A tryptophan stands out from a helix at one end of this binding site, offering a broad, flat ring on a surface otherwise rich in charged side chains. It belongs to the CRISPR-associated endoribonuclease Cas2 of a Thermoprotei archaeon, and the binder was an antibody Fv. Every structure and binding effect here came from computation, with nothing measured.

Target sequence: MRVVVVFDIPVGYDWLRDELRERLKDFGGVFLQRSVYEIECDWSVFEKLLRVVESVLRKGAGRVDFIFPCGKCYSGIRVIGGELD

Starting heavy and light chains: VH: EVQLQESGPSLVKPSQTLSLTCSVTGDSLSNYAWSWIRKFPGNKLEYMGYIHGAGQAHYHPSLKSRISITRDTSKNQHYLQLSSVTTEDTATYYCANVFLTYWGEGTLVTVSA VL: DIVLTQSPATLSVTPGDSVSLSCRASQSDEYMVHWYQQKSHESPRLLIKYDTLRESGIPSRFSGSGSGTDFTLSINSVETEDFGMYFCQQDDGSYYTFGGGTKLEIK

The two are predicted to dock like this:
């Protein structure tokens, strides 16, 4: 399944944001844009990711949303503007 | 790569304040939250506390009356102070990042009359 | 407070043996376990994070498993460089708790 991960970590918590990004990459996260990653994984892997993200956020503050686009909805995503690294 | 090095006196008398410095190289202090951990004789580890990038410190409740963790971002250093020490505070002291993936070499501090 | 009980306290093995080190939490299965190796005169080294994730650069003979209150570090075919202390650590939301350690030594 495909998951879009959107996070918002407060200013002054760069260390938390950096940790979160590395954990998303551990689960196959691909950078889409600032504070947005996508992951293609099965449900058991996703359940592990959820617990990891909870553990990371407990050290500070922030919010992470997980969005599950359907196949048709995902194919319909429009991108306007240039790529971000 | 991040590197950490503890420094300070190896011998402290009872009732004095133990003061240690952690020097960080390979990255900015503000990019991480930084911890102090100690290992007692007998191989017991105790997490002491941390200071995060915004400068707020968090302490283990058992130490909160005696501990202070501070930093100087211009020197890329963070500091441990432990007041009113006893012989039970004899340990090897480590600095590390808050996720414990980077550790210093450790420094033995002996508390003895 | 959470107490982490590691067993056995000492494990004597011959290189090539496969072993399992136990870590048991006194309560709660919500928090995850991390595993560290410490050799004589060295700093602790992170091996396994978040129950099962191997840290970068750690050999594949190390693996973590378990959930709830029972967690295991497995070493498949122990090598001579693996002897030393092993600690489990749990993040209990506010602070870290370490287990008492298991010494892995040559038989």
């Amino acid at each position: 399944m495909r998951v879009v991960v959107v996070f918002d970590i407060p200013v002054g918590y760069d260390w938390l944001r950096d940790e979160l990004r590395e954990r998303l990459k551990d689960f196959g996260g691909v950078f889409l844009q600032r504070s947005v990653y996508e992951i293609e994984c099965d449900w058991s892997v996703f359940e592990k990711l959820l617990r990891v993200v909870e553990s990371v956020l407990r050290k500070g503050a922030g919010r992470v949303d997980f969005i599950f686009p359907c196949g048709k909805c995902y194919s319909g995503i429009r991108v306007i503007g240039g790529e971000l690294d | 790569e991040v590197q950490l090095q503890e420094s300070g006196p190896s011998l402290v008398k009872p009732s004095q304040t133990l003061s240690l410095t952690c020097s960080v190289t390979g990255d900015s202090l503000s990019n991480y939250a930084w911890s102090w951990i100690r290992k007692f004789p007998g191989n017991k580890l105790e997490y002491m506390g941390y200071i995060h990038g915004a400068g707020q410190a968090h302490y283990h409740p058992s130490l909160k009356s005696r501990i202070s963790i501070t930093r100087d971002t211009s020197k890329n250093q963070h500091y441990l102070q432990l007041s009113s020490v006893t012989t039970e505070d004899t340990a090897t002291y480590y600095c590390a990042n808050v996720f414990l993936t980077y550790w210093g070499e450790g420094t033995l501090v002996t508390v003895s009359a | 407070d959470i107490v982490l009980t590691q067993s056995p306290a000492t494990l004597s093995v011959t290189p090539g043996d496969s072993v399992s080190l136990s870590c048991r939490a006194s309560q709660s299965d919500e928090y995850m376990v991390h595993w560290y190796q410490q050799k004589s005169h060295e700093s602790p080294r992170l091996l396994i994070k978040y129950d099962t994730l191997r840290e970068s650069g750690i050999p594949s003979r190390f693996s973590g498993s378990g959930s709830g209150t029972d967690f295991t570090l497995s070493i498949n075919s122990v090598e001579t460089e693996d002897f030393g202390m092993y600690f489990c650590q749990q993040d209990d939301g506010s602070y870290y708790t370490f287990g008492g350690g298991t010494k892995l030594e040559i038989k």

Numbering is sequential along each chain. Initially, heavy Ala33, His52, Val98 and Phe99 gathered around the target's Trp15, while the light chain met the helical stretches from Glu19 to Phe27 and Lys48 to Lys59. Each mutant was built on, and compared with, the best so far: the working design.

The first mutant carried heavy Phe99Asn, and the modelled interaction got weaker. The phenylalanine in CDR-H3 had rested against the target's Trp15, Glu19 and Lys59, but the mutant had no reliable pose. A small polar amide probably could not replace a ring bridging those residues.

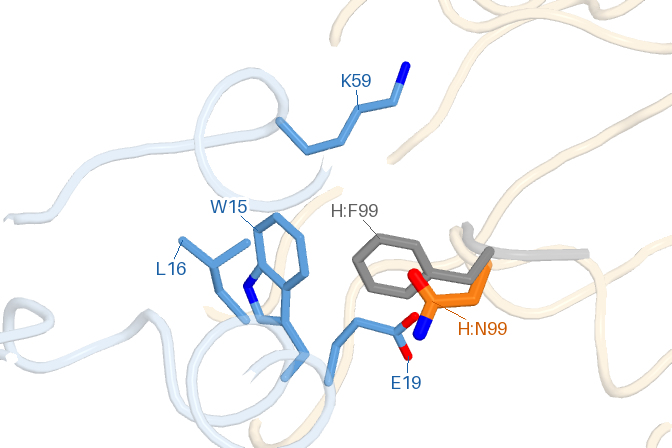
Heavy Phe99Asn overlaid on the earlier pose near target Trp15, Glu19 and Lys59, with the old side chain gray, the new one orange and the target blue. These views use one predicted model apiece and draw its polar contacts as dashes; the text follows the consensus of the predictions, so the two can differ.

Heavy Asn31Arg, heavy Phe99Leu and light Tyr96Gln together weakened the predicted interaction. Asn31 had only grazed the target's Asp14 and Trp15, whereas Tyr96, like Phe99, had leaned on Lys59. No dependable pose emerged. Losing aromatic cover for the lysine's long hydrocarbon stem may have mattered, though the edits cannot be separated.

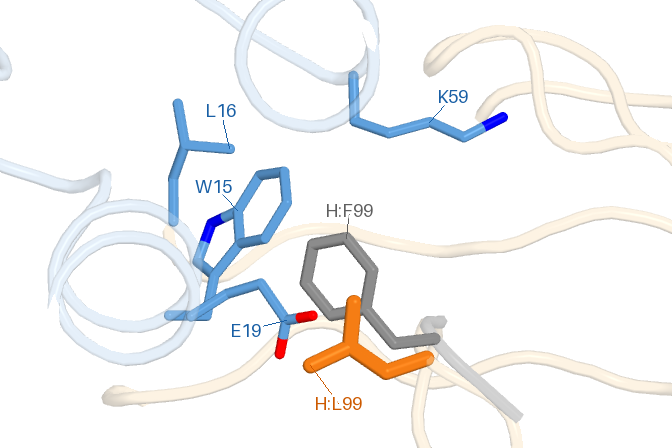
Heavy Phe99Leu overlaid on the earlier pose, with target Trp15, Glu19 and Lys59.

With light Asp91Asn, the modelled interaction came out weaker. This CDR-L3 aspartate had formed a hydrogen bond with the target's Ser55 and a salt bridge with Lys59. The mutant could not be placed with confidence. Since asparagine is similar in shape but neutral, the charge was probably what counted.

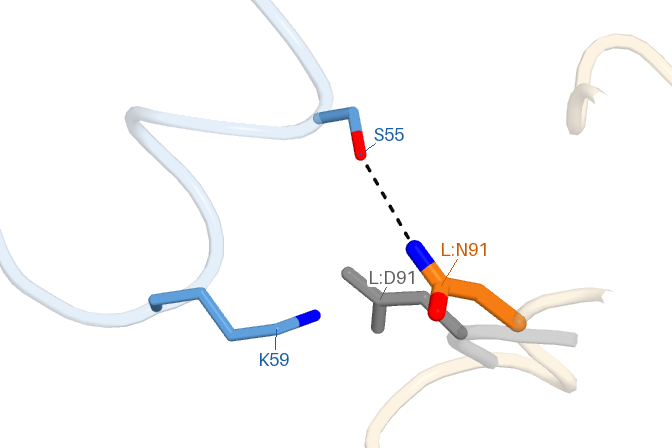
Light Asp91Asn beside target Ser55 and Lys59.

Heavy Gly53Pro left the predicted interaction about the same. The CDR-H2 glycine had brushed the target's Gly12 and Trp15, and proline settled against the tryptophan. Elsewhere, light Glu30 drew near the target's Glu54, a repulsion that may have offset the added packing.

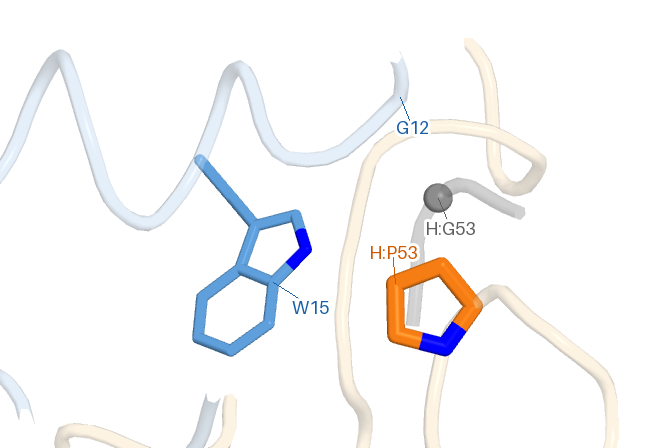
Heavy Gly53Pro with target Gly12 and Trp15.

Combining heavy Asn31Asp, heavy His52Tyr and light Asp51Asn made little difference to the modelled interaction. Asp31 gained packing on the target's Gly12 and Asp14 and a backbone hydrogen bond to Trp15, but sat close to Asp14's like charge. Tyr52 reached Tyr13 as well as Trp15. On the light chain, neutralizing Asp51 removed its salt bridges to the target's Lys48 and Arg51. Gains and losses seem to have cancelled.

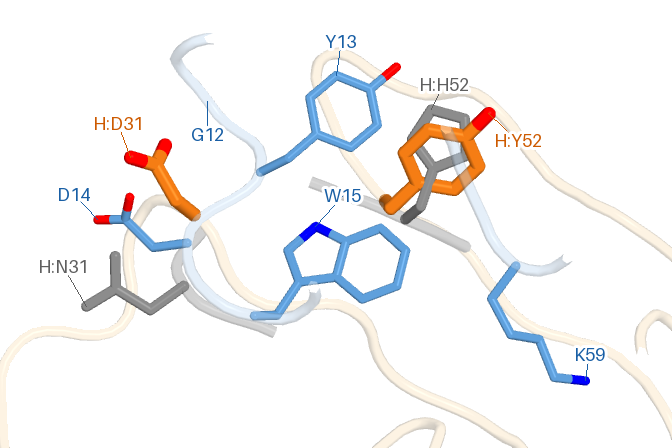
Heavy Asn31Asp and His52Tyr near target Gly12, Tyr13, Asp14 and Trp15, with the old binder overlaid on the new pose.

The next mutant brought heavy Ala54Lys, light Leu53Phe and light Asp92Tyr, and the modelled interaction got stronger. Ala54 had scarcely reached the target's Gly12, while the longer lysine lay against Tyr13. In CDR-L2, Phe53 kept leucine's contact with the target's Phe27 and extended it to Asp26. Position 92 made no lasting contact either way, and light Asp51 lost its bridge to Arg51. Broader packing at both ends of the site plausibly helped, and all three edits entered the working design.

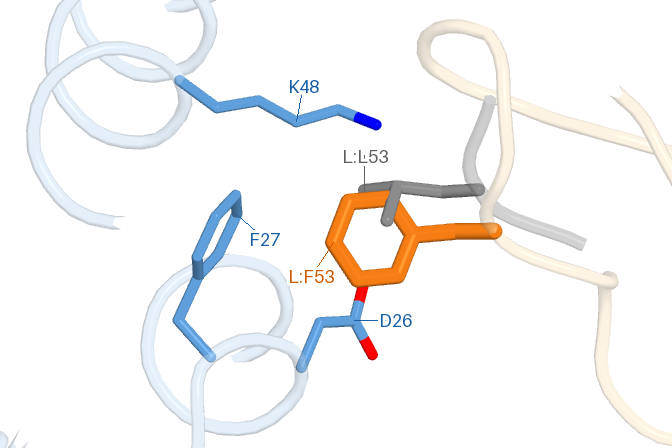
Light Leu53Phe with target Asp26, Phe27 and Lys48.

Heavy Phe99Asn, joined by light Met32Ile and Thr52Asp, made the predicted interaction far weaker. In the working design, Phe99 also touched the target's Val56, Met32 lay against Lys48, Arg51 and Val52, and Thr52 hydrogen-bonded to Lys48. The mutant gave no trustworthy pose. Phe99Asn was the natural suspect, having already been unfavorable alone.

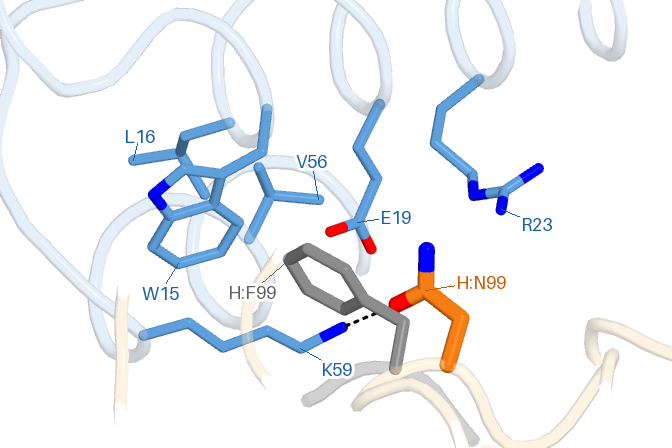
Heavy Phe99Asn among target Trp15, Glu19, Val56 and Lys59.

A much weaker modelled interaction followed heavy Gly53Gln, heavy Phe99Lys and light Lys49Thr. Position 53 had been peripheral, but the framework residue Lys49 had paired with the target's Asp26, despite lying near the positive Arg23. The new pose was uncertain. Threonine cannot make that salt bridge, and a lysine at 99 would presumably bring positive charge between the target's Arg23 and Lys59.

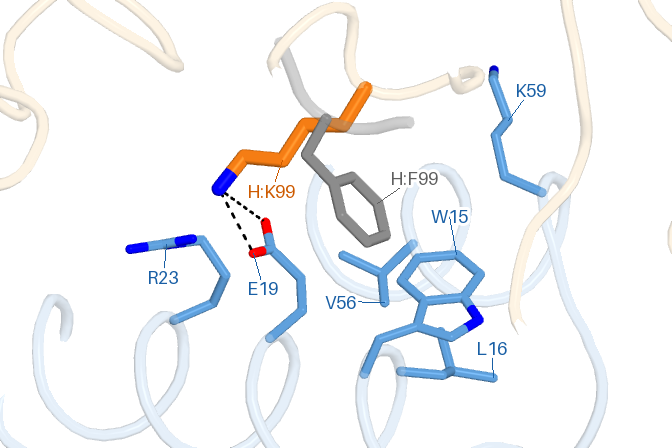
Heavy Phe99Lys with target Trp15, Glu19, Arg23 and Lys59.

When heavy Phe99Asn came with light Thr52Asp and Phe53Ile, the predicted interaction weakened sharply. The edits took away the ring beside the target's Trp15, the hydroxyl bonded to Lys48 and the ring against Asp26 and Phe27. With no convincing pose, lost aromatic packing is only a likely explanation.

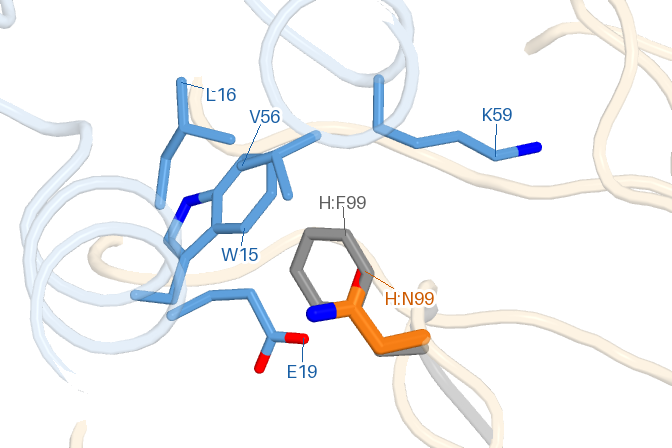
Heavy Phe99Asn overlaid on the earlier pose, near target Trp15, Glu19, Val56 and Lys59.

Heavy Phe99Leu with light Tyr31Val and Met32Lys also gave a far weaker modelled interaction. Tyr31 in CDR-L1 had rested on the target's Arg58, and Met32 beside Lys48 and Arg51, where another positive charge would probably be repelled. The pose was again unresolved. Leucine preserved hydrophobic character at 99 but may have lacked the ring's breadth.

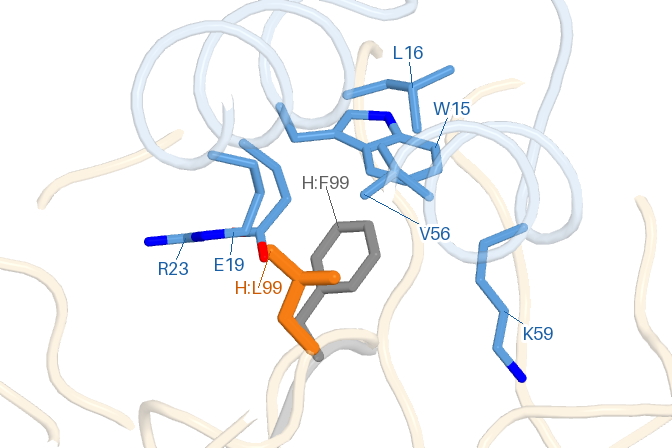
Heavy Phe99Leu overlaid on the earlier pose, with target Trp15, Glu19, Val56 and Lys59.

Heavy Tyr32Lys, light Met32Ile and light Thr52Asp strengthened the predicted interaction. Heavy Lys32 gave up most of tyrosine's contact with the target's Trp15, and light Ile32 kept Arg51 and Val52 while releasing Lys48. Asp52 turned the hydrogen bond to Lys48 into a salt bridge, a good match for this basic helix. Heavy Tyr50 also gained a hydrogen bond to the target's Lys59 backbone, and light Tyr50 one to Asp26.

All three edits were carried forward, though none was tested alone. The same light-chain pair had fared badly alongside heavy Phe99Asn, which further implicates that edit.

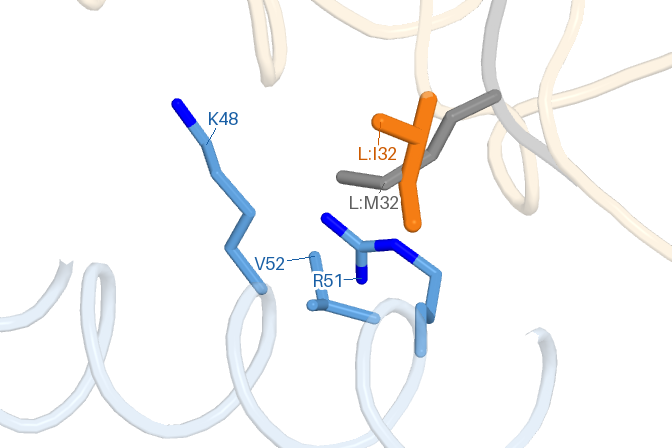
Light Met32Ile against target Lys48, Arg51 and Val52.

With heavy Tyr50Arg, light Glu30Tyr and light Phe53Leu, the modelled interaction became much weaker. Arg50 lost tyrosine's packing and hydrogen bond at the target's Lys59, perhaps because the charges repelled. Leu53 hardly reached Phe27 and no longer met Asp26. Tyr30 made fuller contact with the target's Arg51 than glutamate had, but apparently too little to compensate.

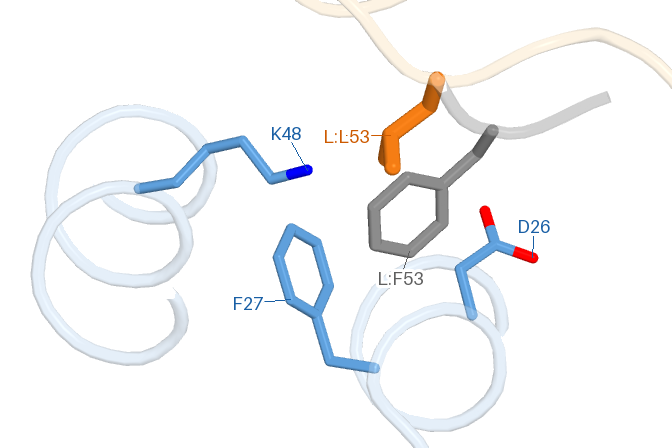
Light Phe53Leu near target Asp26, Phe27 and Lys48.

The predicted interaction weakened greatly with heavy Gly53Trp, heavy Lys54Phe and light Tyr31Gln. The bulky Trp53 found no stable partner. Phe54 still lay against the target's Gly12 and Tyr13 but lacked lysine's hydrogen bond to the Val11 backbone. Position 31 only skimmed Arg51 before and after. Light Asp91 also lost a salt bridge it had formed with the target's Arg23, so the disturbance seems to have spread beyond the edited loops.

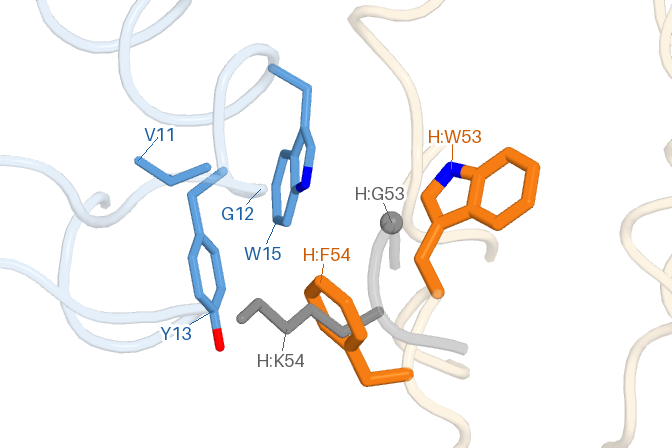
Heavy Lys54Phe and Gly53Trp with target Val11, Gly12, Tyr13 and Trp15.

Light Ser94Arg, on its own, made the modelled interaction stronger. Both serine and arginine formed a backbone hydrogen bond with the target's Lys59, so the local contacts do not explain the gain. Light Glu30 acquired a salt bridge with the target's Arg51, which suggests an indirect effect. Arg94 joined the working design.

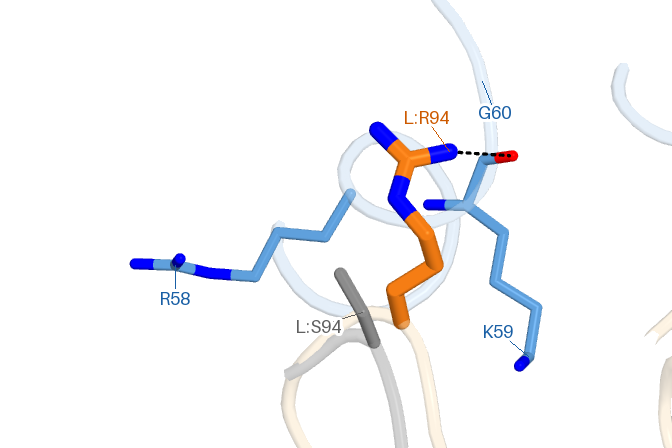
Light Ser94Arg beside target Arg58, Lys59 and Gly60.

Heavy Val98Leu, light Glu30Ser and light Arg54Leu yielded a weaker predicted interaction. Leu98 touched the target's Trp15 and Lys59 as valine had, but neighboring Phe99 lost Trp15 and met Arg23, possibly nudged by the larger side chain. Ser30 gave up the salt bridge to the target's Arg51. Light position 54 had no persistent contact in either form.

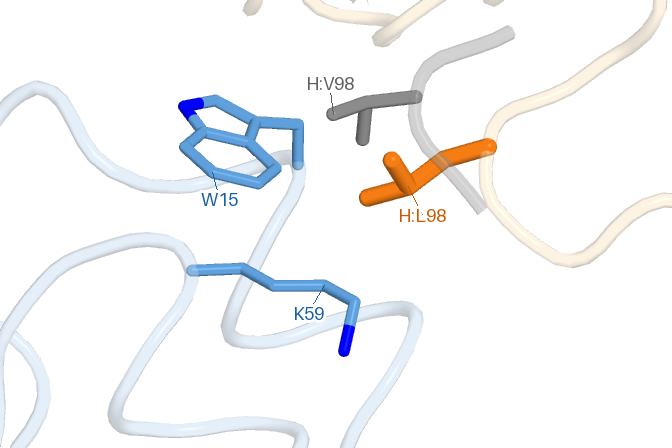
Heavy Val98Leu between target Trp15 and Lys59.

Heavy Val98Leu and Phe99Asn, together with light Glu55His, left the modelled interaction far weaker. Leu98 additionally reached the target's Glu19, but Asn99 only skirted Glu19 and Arg23, abandoning Trp15, Val56 and Lys59. Heavy Tyr50 also lost Lys59, and light position 55 stayed out of steady contact. The enlarged neighbor evidently could not stand in for the ring.

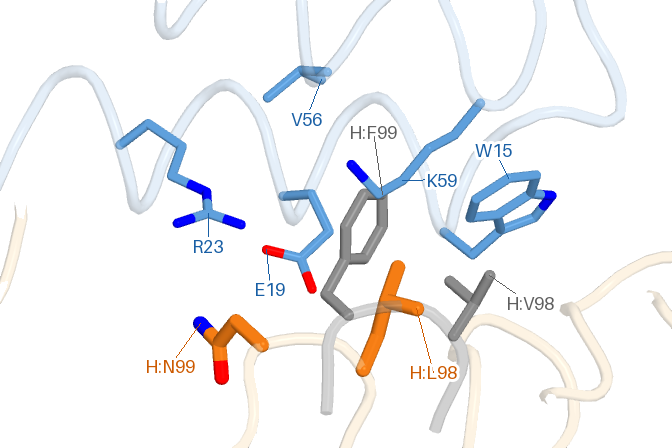
Heavy Phe99Asn and Val98Leu with target Trp15, Glu19, Arg23, Val56 and Lys59.

The best design overall was therefore the mutant that added light Ser94Arg. It also carried heavy Tyr32Lys and Ala54Lys, and light Met32Ile, Thr52Asp, Leu53Phe and Asp92Tyr. Its predicted interaction was far stronger than the starting design's, with moderate confidence in the interface.

Final heavy and light chains: VH: EVQLQESGPSLVKPSQTLSLTCSVTGDSLSNKAWSWIRKFPGNKLEYMGYIHGKGQAHYHPSLKSRISITRDTSKNQHYLQLSSVTTEDTATYYCANVFLTYWGEGTLVTVSA VL: DIVLTQSPATLSVTPGDSVSLSCRASQSDEYIVHWYQQKSHESPRLLIKYDDFRESGIPSRFSGSGSGTDFTLSINSVETEDFGMYFCQQDYGRYYTFGGGTKLEIK

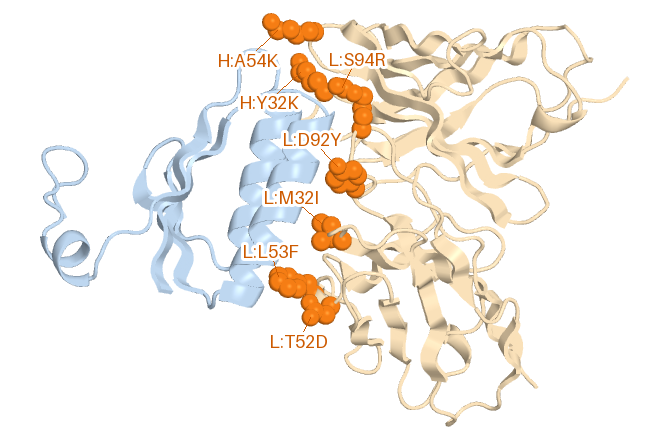
The whole final complex, with the target pale blue, the binder pale orange and side chains that differ from the start as orange spheres.

For this target, the predictions favor phenylalanine at heavy 99, spanning the target's Trp15, Glu19, Val56 and Lys59, with a compact valine beside it at 98. They also favor tyrosines at heavy 50 and light 96 against Lys59, aromatic rings at light 50 and 53 against Phe27, and a hydrophobic residue at light 32 against Val52. Heavy Lys54 suits the target's Gly12 and Tyr13 loop, and light Arg94 was preferred for less obvious reasons.

The favored charges largely mirror the target's: acids at light 30, 51 and 52 for Arg51 and Lys48, aspartate at light 91 for Arg23 and Ser55, and light Lys49 for Asp26. The predictions argue most clearly against swapping heavy Phe99 for a non-aromatic residue or neutralizing light Asp91. On the less certain evidence of combined edits, they also discourage great bulk at heavy 53 and positive charges at heavy 50 or light 32, which face the target's basic helix.